# Substitutions in an antibody Fv against a Vibrio DUF2799 protein

The antibody Fv covers a largely helical surface of a DUF2799 domain-containing protein from Vibrio, where acidic side chains lie alongside hydrophobic patches. All structures here are computer models, and every effect on binding is predicted from them rather than measured.

Target sequence: MKWKVLLFSFALVGCSSQITPMLSDDVDAWQSYGEQRASDGYIVQSEKKLLAYAISGEVTSEQYQAYLNGYQLGKEEYCQQDARMLGRLGKPYRGICNDIDPFFQSDYDNAYRLW

Starting design: VH: EVQLQESGPSLVKPSQTLSLTCSVTGDSVSSRLWSWIRKFPGNKLEYMGYINSFGITTYHPSLKSRISITRDTSKNQHYLQLSSVTTEDTATYYCANLIGYYWGEGTLVTVSA VL: DIVLTQSPATLSVTPGDSVSLSCRASQSVRNKLHWYQQKSHESPRLLIKYASQLVSGIPSRFSGSGSGTDFTLSINSVETEDFGMYFCQQTYGSPRTFGGGTKLEIK

Structure prediction before any mutation:
Amino acid sequence: MKWKVLLFSFALVGCSSQITPMLSDDVDAWQSYGEQRASDGYIVQSEKKLLAYAISGEVTSEQYQAYLNGYQLGKEEYCQQDARMLGRLGKPYRGICNDIDPFFQSDYDNAYRLW
Amino acid sequence: EVQLQESGPSLVKPSQTLSLTCSVTGDSVSSRLWSWIRKFPGNKLEYMGYINSFGITTYHPSLKSRISITRDTSKNQHYLQLSSVTTEDTATYYCANLIGYYWGEGTLVTVSA
Amino acid sequence: DIVLTQSPATLSVTPGDSVSLSCRASQSVRNKLHWYQQKSHESPRLLIKYASQLVSGIPSRFSGSGSGTDFTLSINSVETEDFGMYFCQQTYGSPRTFGGGTKLEIK
């Protein structure tokens, strides 16, 4: 499965689905990417999937830990929104908030518009 | 339906390690973020730290050298260890999920010679 | 550390009164401020998440407002089961911190 939206999630949503993100060796870049991934509501990526985005072709334990730390921060930001409003607007929800907010899914489902 | 229960000693001597267990029923310990919080005499609450669903921990900076939060998915439990305790660690200890929808009943731990 | 200052420390009221409890942060916590109730011999119970979102199962007489540094928990027509301690908690900064609490007691 090709990753199509990494850079687009940061800056270019709606412009291109074909940009493969290129993550430098900088640990802060991995943290920022993880944070953006979760802030956009996407599920966490495995270390194996992240290999395709690493400029070096390798993912170190430090880089992956930074990614996961960033993902947690972004998830806390994403899950602060009102799940009822997200559902009322018919926006997608990919189930990432269950560990933070046990009622997010049910609040979303009860409000979701079926159009 | 999700229930949390703390267990461990109620009395610990200074310089020893305080070890507490949180038993989780009605949910998987690996599916949520689990926190430890303590309440001191005088109603002061302190957030001690948490372990996330990836097994990564975040600790209160003042406790970082003495605290360990771990989990055992086969027993559906998570644990608090606090080393080198003093009488100032006397508190009621709670386990909870991250935002605090589910709390254990709390367990009073007294640190006394 | 982000300090949360709750006021008043004690609030004495008669059932049926409407009350407001204050929580002030030493710096902005945006909307990452949560309210808990703790009755005697019980564990805390989450009432309001993210400043203003009422938690499922909590009576609608509870409401929260505010953002940044100034937050309010309101109870419209206090009931006898509402007496106890109320704590605010911020989750914006590290470490996560609690306020000192407000005791709501019968007059």
């Amino acid at each position: 499965m090709k990753w199509k939206v990494l850079l687009f999630s940061f800056a270019l949503v709606g412009c291109s689905s074909q940009i493969t993100p290129m993550l430098s060796d900088d640990v802060d870049a991995w943290q920022s990417y993880g944070e953006q991934r979760a802030s956009d509501g996407y599920i966490v990526q495995s270390e194996k999937k992240l290999l395709a985005y690493a400029i070096s072709g390798e993912v170190t334990s430090e880089q992956y830990q930074a990614y996961l730390n960033g993902y947690q921060l972004g998830k806390e930001e994403y899950c602060q929104q009102d799940a009822r409003m997200l559902g009322r607007l018919g926006k997608p929800y990919r189930g990432i908030c269950n560990d933070i907010d046990p009622f997010f899914q049910s609040d979303y489902d009860n409000a979701y518009r079926l159009w | 339906e999700v229930q949390l229960q703390e267990s461990g000693p109620s009395l610990v001597k200074p310089s020893q390690t305080l070890s507490l267990t949180c038993s989780v029923t009605g949910d998987s310990v690996s599916s949520r973020l689990w926190s430890w919080i303590r309440k001191f005499p005088g109603n002061k609450l302190e957030y001690m730290g948490y372990i996330n669903s990836f097994g990564i921990t975040t600790y209160h900076p003042s406790l970082k050298s003495r605290i360990s939060i771990t989990r055992d998915t086969s027993k559906n439990q998570h644990y608090l260890q606090l080393s080198s305790v003093t009488t100032e660690d006397t508190a009621t200890y709670y386990c909870a999920n991250l935002i605090g929808y589910y709390w254990g009943e709390g367990t009073l731990v007294t640190v006394s010679a | 550390d982000i300090v949360l200052t709750q006021s008043p420390a004690t609030l004495s009221v008669t059932p049926g009164d409407s009350v407001s409890l204050s929580c002030r942060a030493s710096q902005s916590v945006r909307n990452k401020l949560h309210w808990y109730q703790q009755k005697s011999h019980e564990s805390p119970r989450l009432l309001i998440k993210y400043a203003s979102q009422l938690v499922s199962g909590i009576p609608s007489r509870f409401s929260g407002s505010g953002s940044g540094t100034d937050f309010t928990l309101s109870i419209n027509s206090v009931e006898t089961e509402d007496f106890g301690m109320y704590f605010c908690q911020q989750t914006y900064g590290s470490p996560r911190t609690f306020g000192g609490g407000t005791k709501l007691e019968i007059k």

Numbering is sequential along each chain. In the starting model, the heavy chain meets target V44, L68 and Y71 and the stretch from N98 to F103. The light chain forms salt bridges with target E76, E77 and D101 and also contacts Q80.

## 1. Heavy-chain Y101N

The variant with heavy-chain Y101N is predicted to bind far worse than the starting design. In CDR-H3, the tyrosine hydrogen-bonds to target D101 and lies against D101, P102 and F103. Asparagine can form hydrogen bonds but lacks the reach and broad ring, which may explain why the variant has no reliable modelled pose.

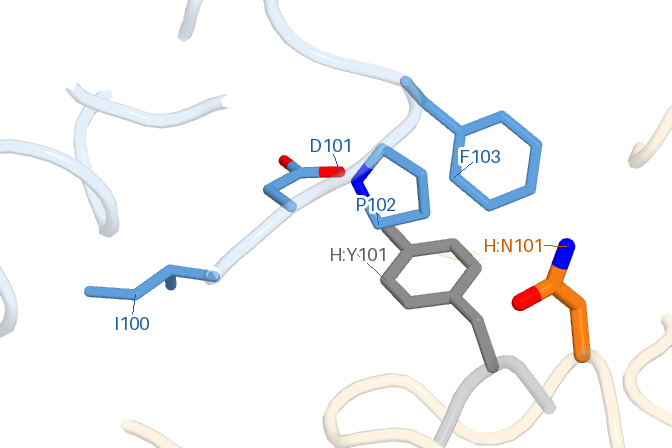
Heavy-chain Y101N beside target I100, D101, P102 and F103, with the old side chain gray, the new one orange and target residues blue. These views use one predicted model apiece and draw its polar contacts as dashes; the text goes by what most predictions agree on, which may be fewer bonds.

## 2. Heavy-chain S31F

Heavy-chain S31F ranks far lower than the starting design. This CDR-H1 serine only grazes target D99, and with phenylalanine the Fv cannot be placed with confidence. So slight a contact does not explain the result, although a bulky hydrophobic ring might disturb the loop.

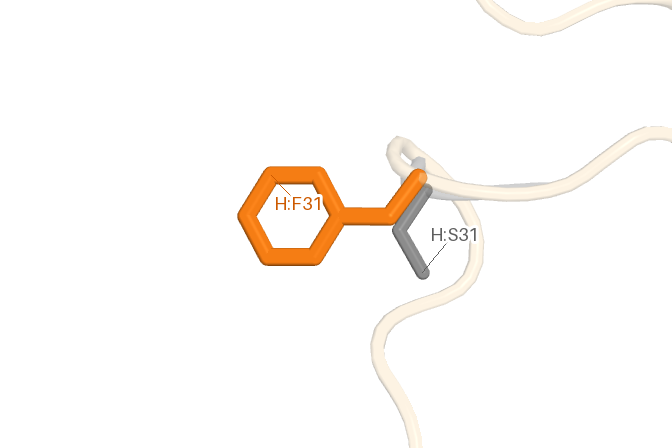
Heavy-chain S31F, with no target residue near enough to be drawn.

## 3. Light-chain K32L and Q53N

Together, light-chain K32L and Q53N make a far poorer predicted binder than the starting design. K32 in CDR-L1 forms a salt bridge with target E77, and Q53 in CDR-L2 hydrogen-bonds to the backbone of target Q80. Leucine removes the charge, while asparagine shortens the amide's reach. The resulting pose is uncertain, and either substitution could be responsible.

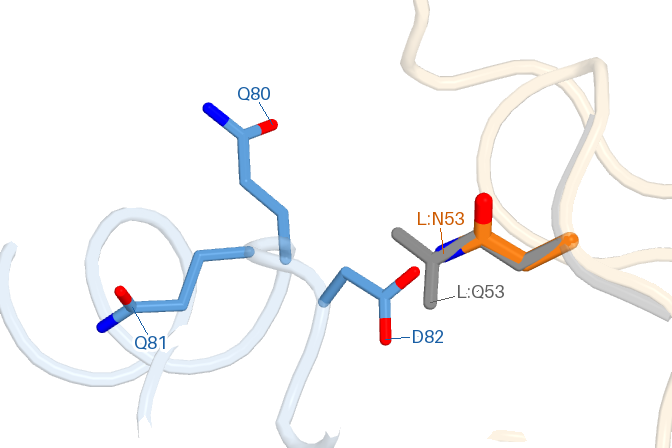
Light-chain Q53N near target Q80, Q81 and D82, with the variant laid onto the earlier design's pose.

## 4. Heavy-chain Y101T

With heavy-chain Y101T, the Fv ranks far worse than the starting design. Threonine keeps a hydroxyl but is too short to span target D101, P102 and F103 as tyrosine does, and no dependable pose emerges. Taken with the asparagine variant, this suggests that a small polar group cannot replace the ring.

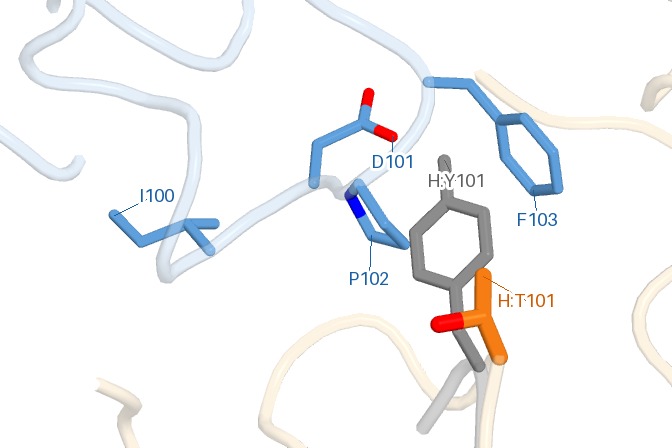
Heavy-chain Y101T beside target I100, D101, P102 and F103.

## 5. Heavy-chain S31D

Heavy-chain S31D is expected to enhance affinity over the starting design and is carried forward. Like serine, aspartate makes only marginal contact with target D99. The gains appear elsewhere, as heavy-chain L33 and L98 settle against target I100. An acid is no natural partner for D99, so the benefit is probably indirect, perhaps through the shape of CDR-H1.

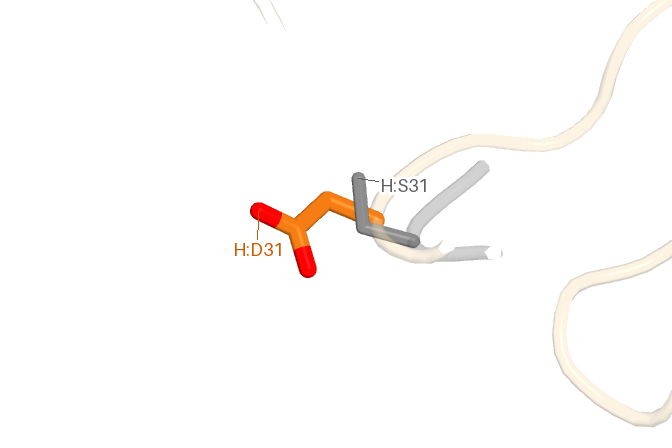
Heavy-chain S31D, with no target residue close enough to appear.

## 6. Light-chain K32R

Light-chain K32R ranks lower than the best design so far, which carries S31D alone. Arginine keeps lysine's salt bridge to target E77, adds a bridge and packing with E76, and hydrogen-bonds to Q80. Heavy-chain I99 also gains contact with target D101, and light-chain K49 pairs with target D107.

However, heavy-chain Y50 loses its hydrogen bond to target E76, and heavy-chain I56 loses contact with target Q65. The larger side chain may compete for E76 and shift the interface at the heavy chain's expense.

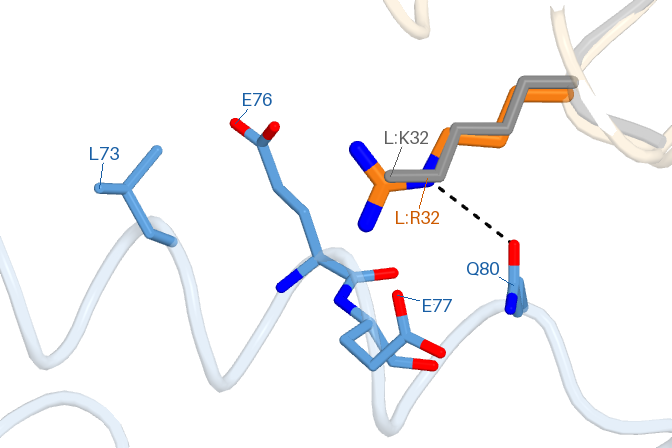
Light-chain K32R among target L73, E76, E77 and Q80.

## 7. Heavy-chain L33K

Heavy-chain L33K is predicted to bind far worse than the best design so far. This CDR-H1 leucine rests against target D99 and I100, with a backbone-to-backbone hydrogen bond to D99. The variant adopts a different pose, in which lysine merely brushes target S39, E77 and Q81. Although D99 is acidic, a long, charged side chain seems to fit this spot poorly.

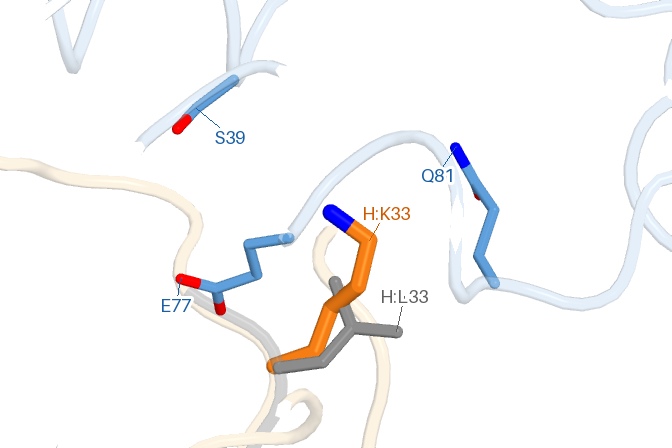
Heavy-chain L33K near target S39, E77 and Q81, with the old binder laid onto the new pose.

## 8. Heavy-chain I56L

Heavy-chain I56L gives a better predicted binder and joins S31D in the best design so far. Both isoleucine and leucine at this CDR-H2 position lie against target Q65 and L68, while heavy-chain I99 gains contact with target D101. Leucine keeps the hydrophobic character but branches farther from the backbone, which may let the Fv seat more comfortably.

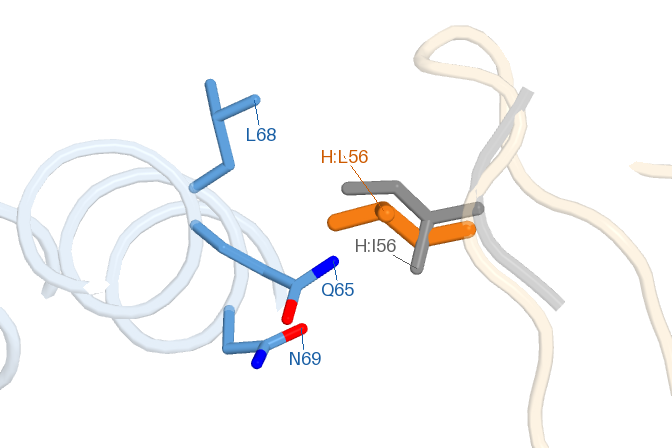
Heavy-chain I56L beside target Q65, L68 and N69.

## 9. Heavy-chain R32K and light-chain R96H

Combining heavy-chain R32K with light-chain R96H is expected to reduce affinity sharply relative to the best design so far. R32 in CDR-H1 hydrogen-bonds to the backbone of target N98 and lies along D99 and P102. R96 in CDR-L3 forms a salt bridge with target E76. Lysine lacks arginine's flat, hydrogen-bonding end, and histidine is shorter and mostly uncharged. The variant has no trustworthy pose, and the two effects cannot be separated.

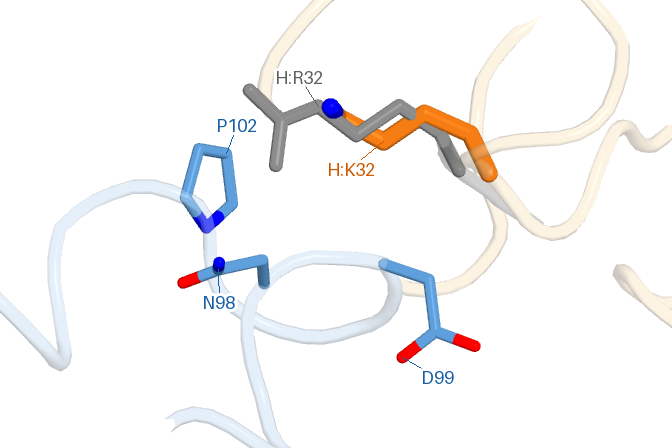
Heavy-chain R32K near target N98, D99 and P102.

## 10. Light-chain S94T

Light-chain S94T ranks about level with the best design so far and is not kept. Neither serine nor threonine at this CDR-L3 position makes lasting contact with the target, so the added methyl group presumably has little to act on.

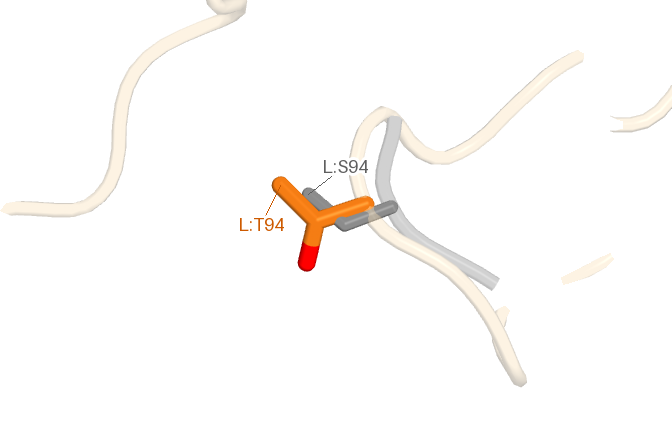
Light-chain S94T, with no target residue within drawing distance.

## 11. Light-chain S52N

Light-chain S52N leaves predicted binding essentially unchanged, and the best design so far keeps its serine. This CDR-L2 position has no consistent target partner before or after the substitution, even though neighbouring light-chain Q53 reaches target Q80.

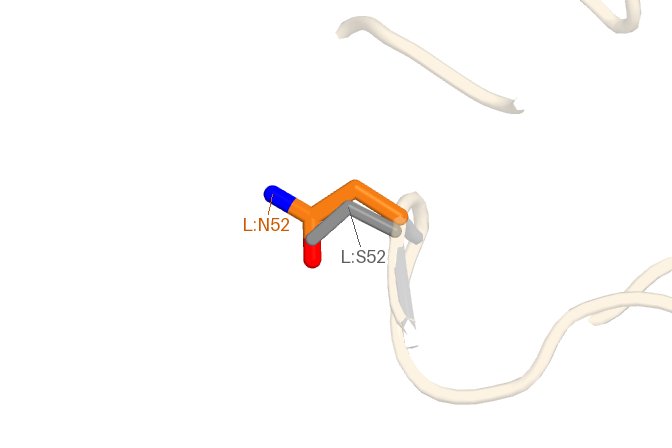
Light-chain S52N, with no target residue near enough to show.

## 12. Heavy-chain L33Q and light-chain L54W

The variant with heavy-chain L33Q and light-chain L54W ranks far higher than the best design so far, and both substitutions are carried forward. Glutamine gives up leucine's contact with target I100 but keeps the packing and backbone hydrogen bond with D99. Its neutral amide adds hydrogen bonds to target Q72 and D99, a polar match that leucine cannot make.

In CDR-L2, L54 hardly reaches target R84, whereas tryptophan lies against it, and a broad aromatic ring is a good partner for arginine. Both changes plausibly help, but neither is tested alone.

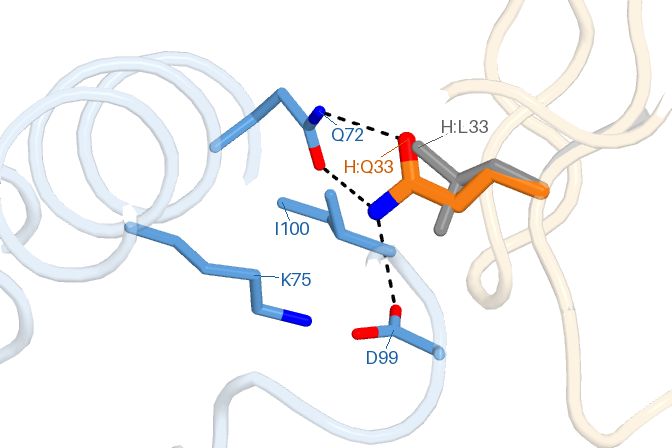
Heavy-chain L33Q among target Q72, K75, D99 and I100.

## 13. Heavy-chain Y50L and S53G

Heavy-chain Y50L with S53G is a far poorer predicted binder than the best design so far. In CDR-H2, Y50 hydrogen-bonds to target E76, while S53 sits against target D99 and hydrogen-bonds to it. Both substitutions remove a hydroxyl facing an acid, and glycine may also loosen the loop. The models settle on no clear pose, and the share of each substitution is unknown.

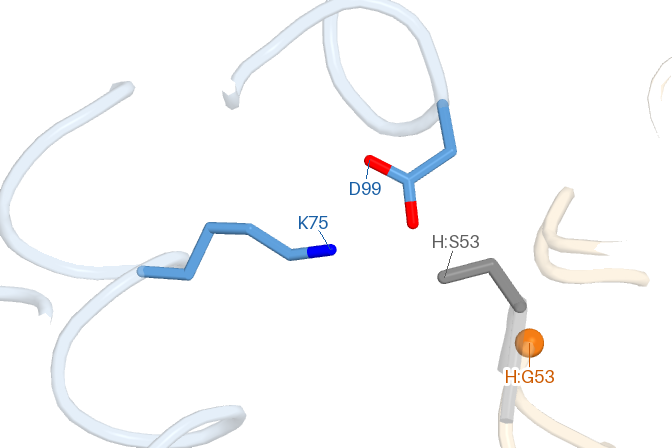
Heavy-chain S53G near target K75 and D99.

## 14. Heavy-chain Q33F and S53F

Heavy-chain Q33F and S53F together rank far worse than the best design so far. Q33 hydrogen-bonds to target Q72 and D99, and S53 also bonds to D99. Phenylalanine side chains can do neither and probably crowd this polar site. The Fv can no longer be positioned reliably, though the loss cannot be assigned to one ring.

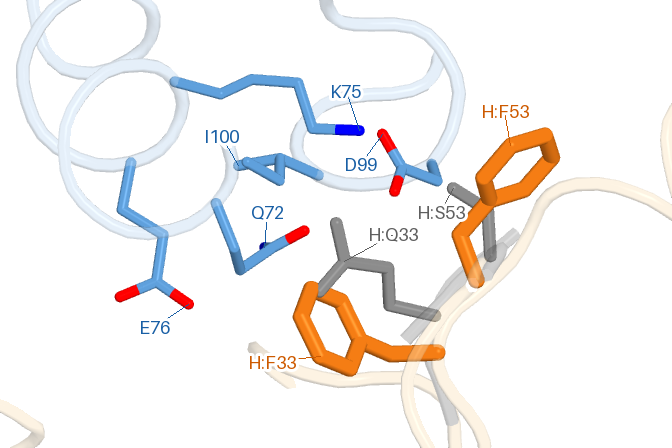
Heavy-chain Q33F and S53F among target Q72, K75, E76, D99 and I100.

## 15. Heavy-chain F54A

Heavy-chain F54A is expected to reduce affinity greatly compared with the best design so far. This CDR-H2 phenylalanine covers the hydrophobic patch of target V44, L68 and Y71, whereas alanine keeps no stable contact with the target. The lost packing is the likely cause.

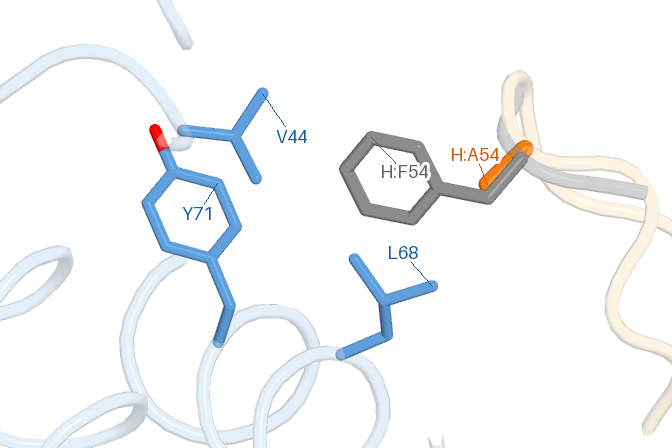
Heavy-chain F54A facing target V44, L68 and Y71.

## The final design

The best design overall is variant 12, carrying heavy-chain S31D, L33Q and I56L and light-chain L54W. It is predicted to bind far better than the starting design, and its interface is modelled with confidence.

Final design: VH: EVQLQESGPSLVKPSQTLSLTCSVTGDSVSDRQWSWIRKFPGNKLEYMGYINSFGLTTYHPSLKSRISITRDTSKNQHYLQLSSVTTEDTATYYCANLIGYYWGEGTLVTVSA VL: DIVLTQSPATLSVTPGDSVSLSCRASQSVRNKLHWYQQKSHESPRLLIKYASQWVSGIPSRFSGSGSGTDFTLSINSVETEDFGMYFCQQTYGSPRTFGGGTKLEIK

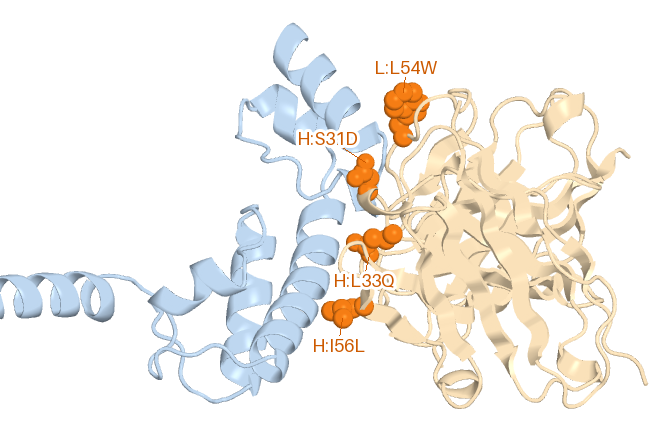
The whole final complex, with the target pale blue, the binder pale orange and side chains that differ from the start as orange spheres.

## What the predictions favor

The predictions favor large aromatic side chains at heavy-chain 54, over target V44, L68 and Y71, and at heavy-chain 101, over target D101, P102 and F103. Leucine at heavy-chain 56 extends the hydrophobic cover of target L68. At the margin, heavy-chain 31 does best with aspartate among the residues tried.

Polar target residues are best met with neutral hydrogen-bonding groups or well-placed positive charges. The favored design has heavy-chain Q33 and S53 at target D99, heavy-chain R32 at the N98 backbone and heavy-chain Y50 at E76. Light-chain R30 and K32 pair with target E77, R96 with E76 and K49 with D101, while light-chain Q53 meets the Q80 backbone and W54 lies against R84. Much of the support for these choices comes from paired substitutions or modelled contacts alone.

The predictions argue against shrinking heavy-chain F54 or Y101, placing phenylalanine at heavy-chain 31, or pairing phenylalanines at heavy-chain 33 and 53. An acidic surface also does not reward every basic residue: lysine at heavy-chain 33 and arginine at light-chain 32 both rank worse. Conservative changes at light-chain 52 and 94 offer no predicted gain.